# Nanobody variants against a Sphingomonadales twin-arginine translocation pathway signal protein

The target was the twin-arginine translocation pathway signal protein from Sphingomonadales.

Target sequence: MQTTLDERLVSQPSRLPDLSRRRLIGGAAIGGMAALFPFKAMAWGGEMRLAIRNVHNNESVDAVFARGGQFVPDGLAELNHGLRDWRTGETTMMDRRLLALLVQLREKLELTGRSKIDLISGYRSPHTNAALRARGGAHTGVASQSQHMLGKATDITVPGVSLERLHGAAMALGGGGVGYYPRDGFVHVDTGRVRHW

Starting nanobody (VHH), numbered sequentially along the chain: DVQLVESGGGLVQPGGSLRLSCVASGFIFSRLSMGWVRQAPGKGLEWVSEIKASGTTKYADSVKGRFAISRDNAKNTLYLQMNRLKPEDTAVYYCARGEDIFDGFGYAGQGTQVTVSS

All structures and binding effects here came from computation, with no laboratory measurement.

## Trial 1: p.Phe27His

The binder's Phe27 became histidine. The starting design had no reliably modelled position on the target, so its contacts were unknown. Predicted binding was reduced. The variant could not be placed either, leaving no structural explanation, and the start remained the baseline.

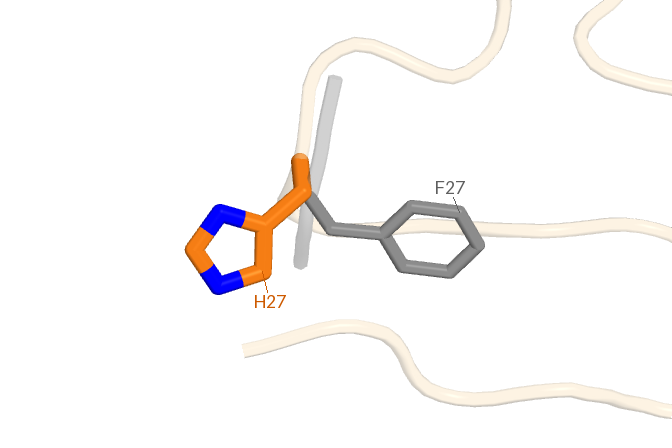
The p.Phe27His site, with the old side chain gray and the new one orange; target residues, blue in close-ups, were too distant to draw here. Throughout, dashed lines are the polar contacts of just the one model drawn; only those that persist from model to model count as bonds in the text.

## Trial 2: p.Ala53Tyr, p.Glu99Tyr and p.Asp100Trp

Large aromatics replaced an alanine and two acidic binder residues, none with known partners. The combination reduced predicted binding and was dropped. No dependable complex emerged to show why.

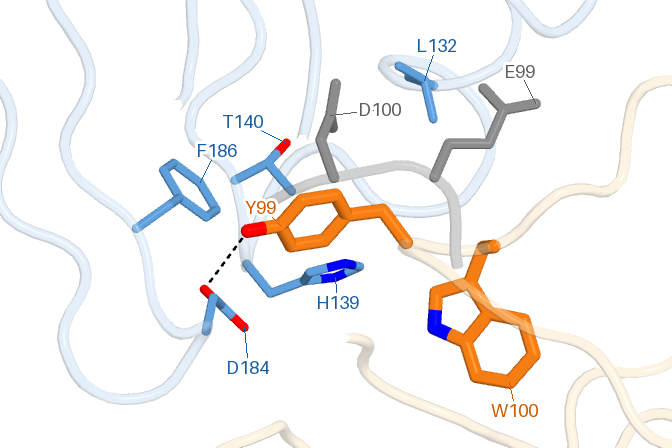
The edits p.Glu99Tyr and p.Asp100Trp with target Leu132, His139, Asp184 and Phe186.

## Trial 3: p.Ile28Pro and p.Asp100Glu

Proline replaced binder Ile28, and Asp100 grew by a methylene; the contacts of both were undetermined. Predicted binding was reduced relative to the start, which stayed the baseline. The binder's placement remained too uncertain to suggest a cause.

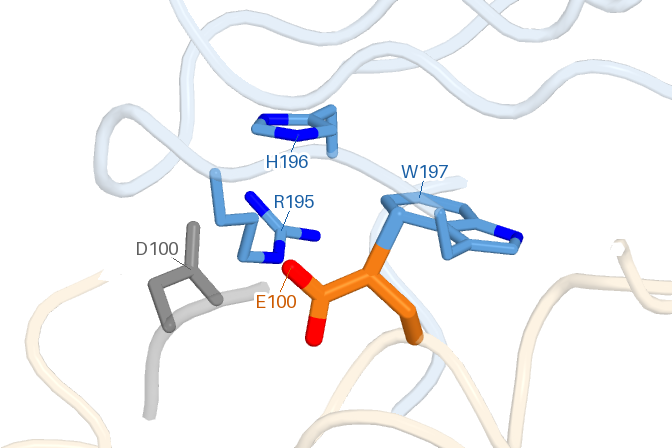
The p.Asp100Glu site with target Arg195, His196 and Trp197.

## Trial 4: p.Phe102Tyr

This edit added a hydroxyl to binder Phe102, whose partners were likewise unknown. Predicted binding improved, and the variant became the baseline.

The nanobody now had a credible pose, with Tyr102 against target Leu132, His139 and Val142. Tyrosine may have suited this mixed surface by offering a ring to the nonpolar side chains and a polar tip to their surroundings.

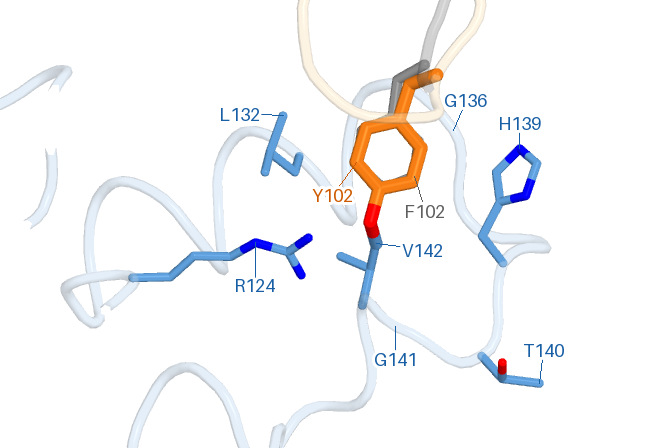
The p.Phe102Tyr site among target Arg124, Leu132, His139 and Val142.

## Trial 5: p.Ala53Tyr, p.Asp100Gln and p.Ile101Asn

In the baseline, binder Ala53 grazed target Arg183 and Asp184, Asp100 formed a salt bridge with target Arg87, and Ile101 rested on target Tyr181. Replacing all three left predicted binding essentially unchanged, so the baseline stood.

Tyr53 hydrogen-bonded to the target's Pro182 backbone and lay against its Asp184 and Gly185. Gln100 met target Ile120 and Phe186, while Asn101 hydrogen-bonded to target Arg124 and touched Val142. The pose shifted, however, separating binder Leu32, Lys52 and Ser54 from target Val55, Asp184 and Arg183, respectively. Gains and losses probably cancelled.

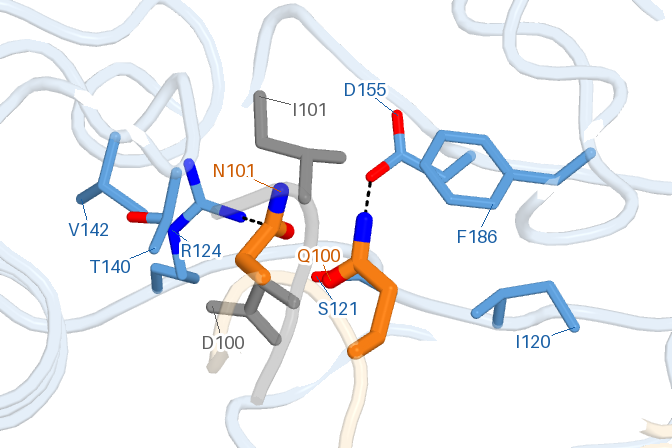
The edits p.Asp100Gln and p.Ile101Asn with target Ile120, Arg124, Val142 and Phe186.

## Trial 6: p.Phe27Thr and p.Ala53Gln

Threonine replaced binder Phe27, which leaned on target His56, and glutamine replaced Ala53 at the edge of target Arg183 and Asp184. Predicted binding was sharply reduced, and neither edit was kept. The binder lost its defined pose, possibly for want of the ring against His56, although Gln53 could have contributed.

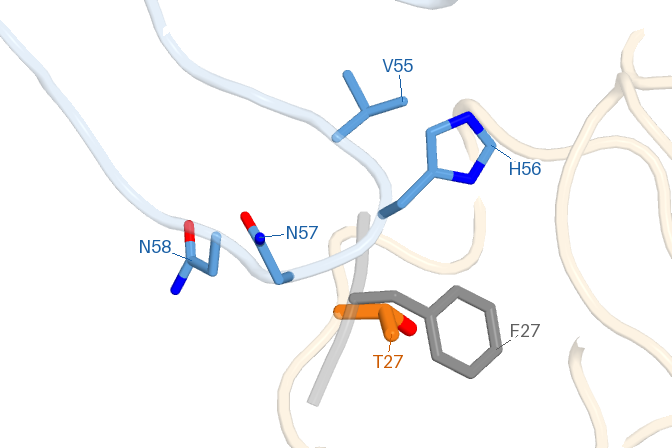
The p.Phe27Thr site beside target Val55, His56, Asn57 and Asn58.

## Trial 7: p.Ile28Thr

Binder Ile28, here changed to threonine, lay against target Arg53, Val55 and Asn58, sharing a backbone hydrogen bond with Val55. Predicted binding was about unchanged, and the baseline retained isoleucine.

Thr28 preserved the backbone bond and packing with Val55, lost the Arg53 contact, and hydrogen-bonded to Asn58 through both side chain and backbone. The polar contacts apparently compensated for the lost packing.

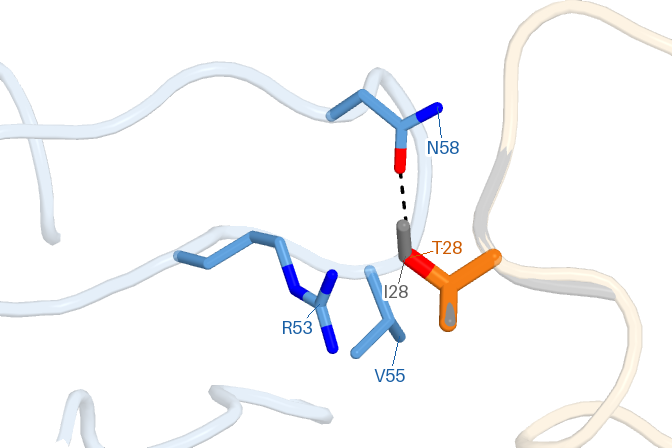
The p.Ile28Thr site with target Arg53, Val55 and Asn58.

## Trial 8: p.Asp100Pro

Proline replaced binder Asp100, the salt-bridge partner of target Arg87. The result was greatly reduced predicted binding, and the baseline stayed put. No trustworthy pose remained. Proline removed a charge and restricted the loop's backbone, and either may have been costly in this particular sequence.

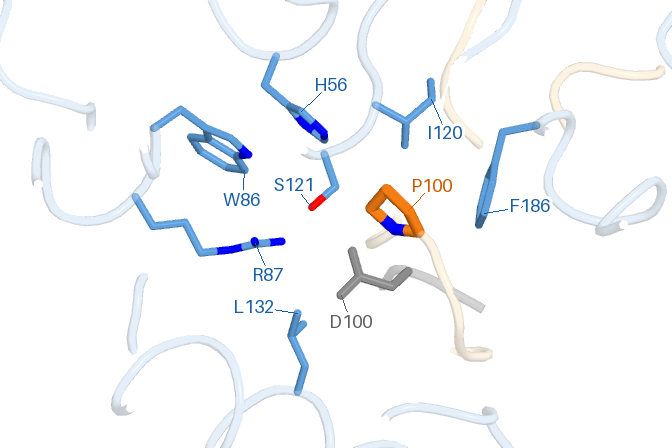
The p.Asp100Pro site with target Trp86, Arg87, Ile120 and Phe186.

## Trial 9: p.Phe27Asp

Binder Phe27, in contact with target His56, became aspartate. Predicted binding was strongly reduced, and the edit was discarded. The complex could no longer be modelled with confidence. Together with the histidine and threonine variants, this suggested that position 27 preferred a large, nonpolar ring.

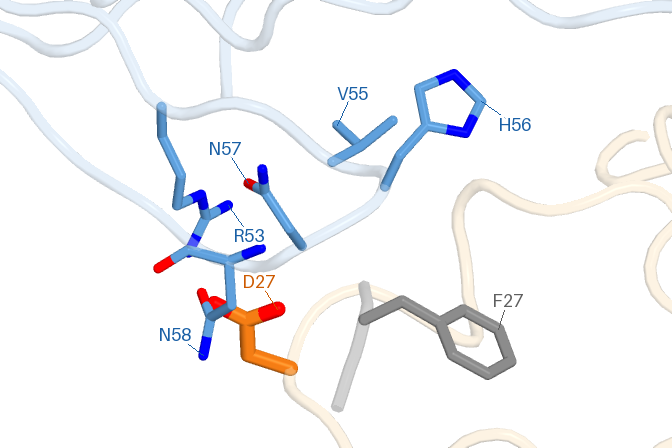
The p.Phe27Asp variant overlaid on the earlier pose, beside target Val55, His56 and Asn58.

## Trial 10: p.Ile28Val, p.Asp100Pro and p.Ile101Gly

These edits altered binder Ile28 (against target Arg53, Val55 and Asn58), Asp100 (paired with target Arg87) and Ile101 (on target Tyr181). They reduced predicted binding and were not adopted. The variant had no reliable placement. Losing the charge and the Ile101 side chain plausibly weakened the loop's predicted hold, but the effects could not be separated.

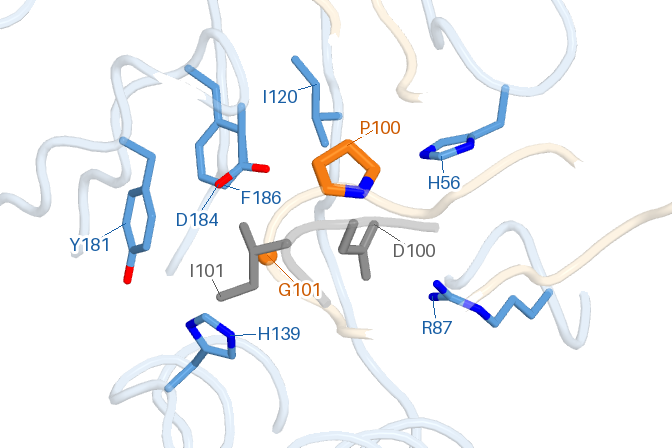
The edits p.Asp100Pro and p.Ile101Gly overlaid on the earlier pose, with target Arg87, Ile120, Tyr181 and Phe186.

## Trial 11: p.Ile28Thr, p.Asp100Pro and p.Gly106Asp

Before these edits, binder Ile28 touched target Arg53, Val55 and Asn58, Asp100 paired with target Arg87, and Gly106 had no consistent partner. Predicted binding was greatly improved, and all three entered the baseline.

Thr28 again hydrogen-bonded to target Val55 and Asn58, and Pro100 settled against the hydrophobic target residues Ile120 and Phe186. Asp106 only brushed target Arg8, His56 and Trp86. As the pose shifted, binder Glu99 and the Phe27 backbone gained hydrogen bonds to target His56 and Asn58, respectively, and Ile101 reached target Leu132. Binder Leu32 left target His56, and Ser54 left target Arg183.

Alone, Thr28 had been neutral and Pro100 harmful, so the benefit seemed to depend on the combination. Asp106 may have restored negative charge near target Arg87, but it was never tested alone and its faint contacts did not explain the gain.

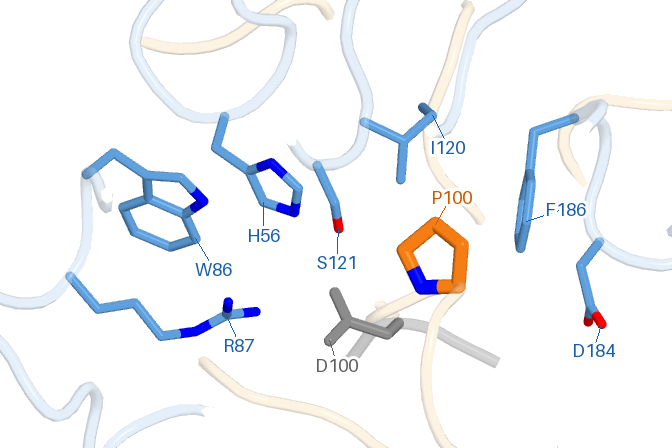
The p.Asp100Pro site with target His56, Arg87, Ile120 and Phe186.

## Trial 12: p.Gly26Tyr, p.Glu99Asp and p.Tyr102Leu

Binder Gly26 skimmed target His56, Asn57 and Asn58. Glu99 hydrogen-bonded to target His56 and formed a salt bridge with Arg87, while Tyr102 lay on target Leu132 and Arg135. With all three replaced, predicted binding was markedly reduced, and the baseline was retained.

Tyr26 remained peripheral, Leu102 kept the same neighbors, and Asp99 held the salt bridge but lost the hydrogen bond. The shorter acid may have been unable to reach both partners, though losing the ring at 102 or glycine's flexibility at 26 could also have mattered.

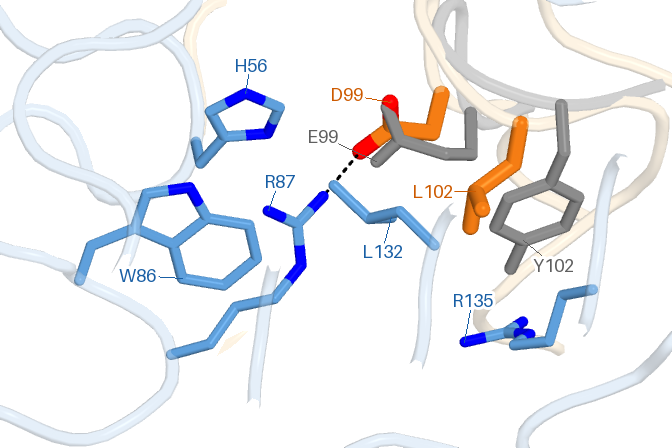
The edits p.Tyr102Leu and p.Glu99Asp with target His56, Arg87, Leu132 and Arg135.

## Trial 13: p.Phe27Leu, p.Leu32Phe and p.Asp103Gly

Binder Phe27 touched target His56 and hydrogen-bonded through its backbone to Asn58, Leu32 sat against target Val55, and Asp103 had no persistent contact. Editing them together severely reduced predicted binding, so none was carried forward. The pose became uncertain. Ring loss at 27 fitted the earlier pattern, but crowding at 32 or a looser loop at 103 was also possible.

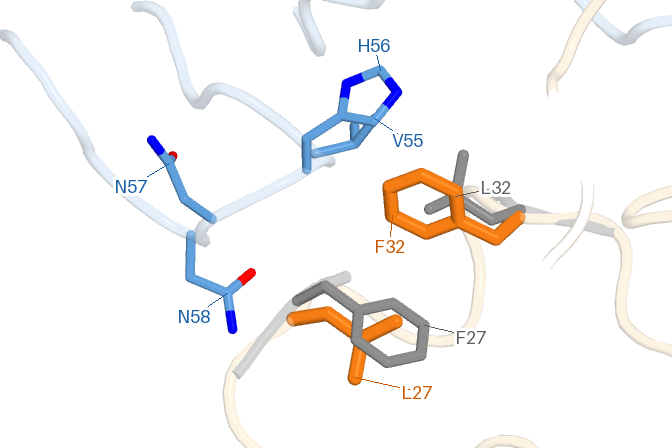
The edits p.Phe27Leu and p.Leu32Phe overlaid on the earlier pose, near target Val55, His56 and Asn58.

## Trial 14: p.Arg31Leu, p.Pro100Tyr and p.Ile101Val

Binder Arg31 lay along target Val55 and Thr157 and formed a salt bridge with Asp118. Binder Pro100 and Ile101 both contacted target Ile120 and Phe186, with Ile101 also reaching Leu132. Predicted binding was reduced by a wide margin, and the set was rejected.

Leu31 stayed in contact but could not pair with Asp118's charge. Tyr100 kept proline's partners, while Val101 retained only Phe186. A shift in pose restored the binder's Leu32 and Ser54 contacts lost in trial 11, but broke the Phe27 and Glu99 hydrogen bonds gained there. Lost polar contacts and thinner hydrophobic packing probably shared the blame.

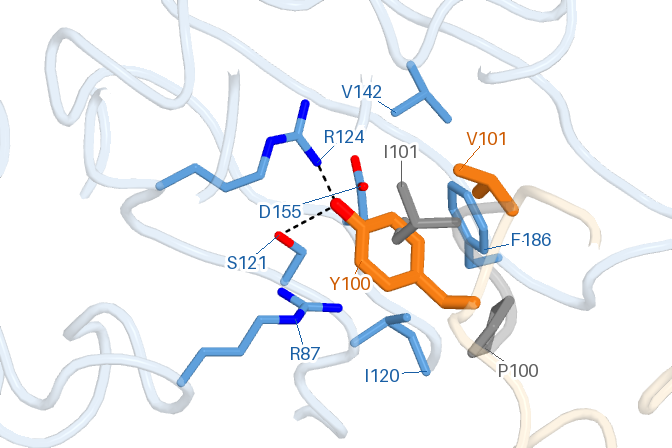
The edits p.Ile101Val and p.Pro100Tyr with target Arg87, Ile120, Val142 and Phe186.

## Trial 15: p.Glu99His and p.Asp106His

Histidines replaced binder Glu99, which engaged target His56 and Arg87, and Asp106, which lightly touched target Arg8, His56 and Trp86. Predicted binding was heavily reduced, and both acids stayed in the baseline. No convincing pose was found. Mostly neutral histidines likely complemented this arginine-bearing surface poorly.

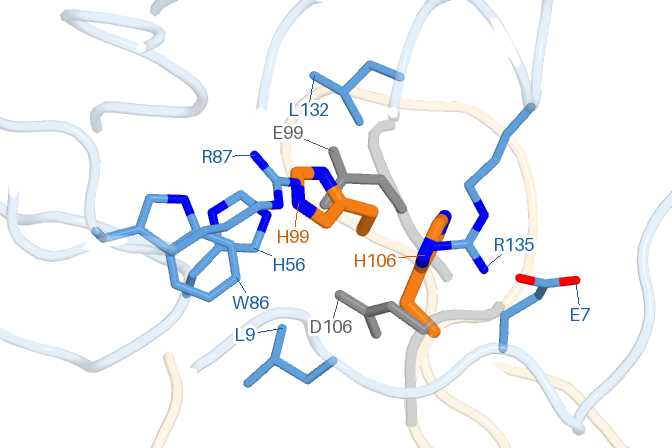
The edits p.Asp106His and p.Glu99His overlaid on the earlier pose, with target His56, Trp86, Arg87 and Arg135.

## Trial 16: p.Thr28His and p.Ser33Pro

Histidine replaced binder Thr28, which hydrogen-bonded to target Val55 and Asn58, and proline replaced Ser33, which had no stable target contact. Predicted binding improved, and both edits were kept.

His28 gave up the side-chain bond to Asn58 but preserved the backbone bonds and lay against target Arg53 as well as Val55. Pro33 made no lasting contact. The pose moved: binder Leu32 regained target His56 and Ser54 regained target Arg183, while binder Phe27, Ile101 and Tyr102 lost target Asn58, Leu132 and Arg135, respectively. Broader packing by histidine or stiffening by proline might have helped; neither edit was isolated.

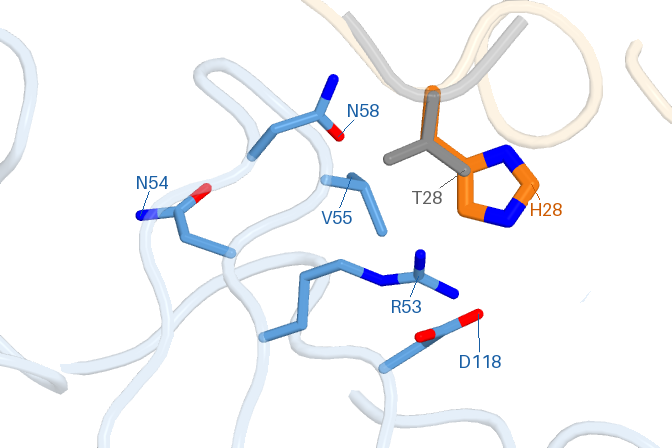
The p.Thr28His site with target Arg53, Val55, Asn58 and Asp118.

## The design with p.Ile28His, p.Ser33Pro, p.Asp100Pro, p.Phe102Tyr and p.Gly106Asp

Trial 16 gave the best design overall, with a confidently modelled interface and greatly improved predicted binding over the start.

Final sequence: DVQLVESGGGLVQPGGSLRLSCVASGFHFSRLPMGWVRQAPGKGLEWVSEIKASGTTKYADSVKGRFAISRDNAKNTLYLQMNRLKPEDTAVYYCARGEPIYDGFDYAGQGTQVTVSS

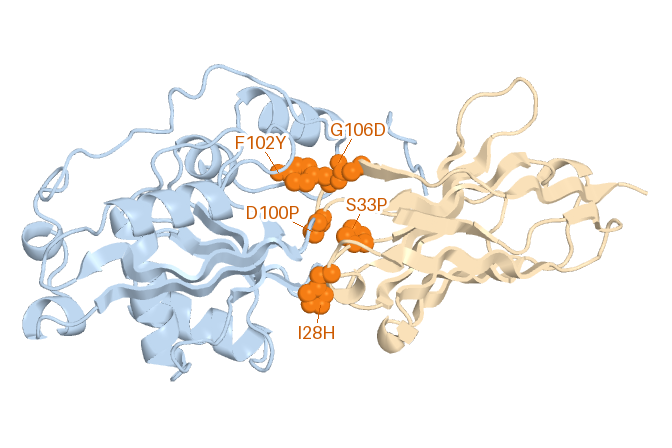
The whole final complex, with the target pale blue, the binder pale orange and side chains differing from the start as orange spheres.

## What the predictions favored for this target

Along the target's Arg53 to Asn58 stretch, the predictions favored binder Phe27 against His56 and Leu32 against Val55 and His56. Binder position 28 accepted isoleucine, threonine or histidine, each keeping the backbone bond to Val55.

Hydrophobic residues suited the center of the binder's long loop: Pro100 on target Ile120 and Phe186, and Ile101 on target Tyr181 and Phe186, with its backbone bonded to target Ala138 and His139. Binder Tyr102, the only improvement traced to a single edit, finished against target Leu132 and His139 and hydrogen-bonded to Arg124 and Gln145.

Complementary charges surrounded this packing in the final model. Binder Arg31 and Lys52 paired with target Asp118 and Asp184, respectively. Binder Glu99 paired with target Arg87, and Asp106, initially marginal, formed salt bridges with target Arg87 and Arg135. The backbone of binder Asp103 and Gly104 also hydrogen-bonded to that Arg135.

The predictions argued against smaller or polar residues at binder position 27. They also disfavored combinations that removed the charge at 31, shortened or neutralized Glu99, or trimmed Ile101 to valine or glycine. Proline at 100 was favored only once Thr28 and Asp106 arrived with it, so it was best judged together with the rest of the sequence.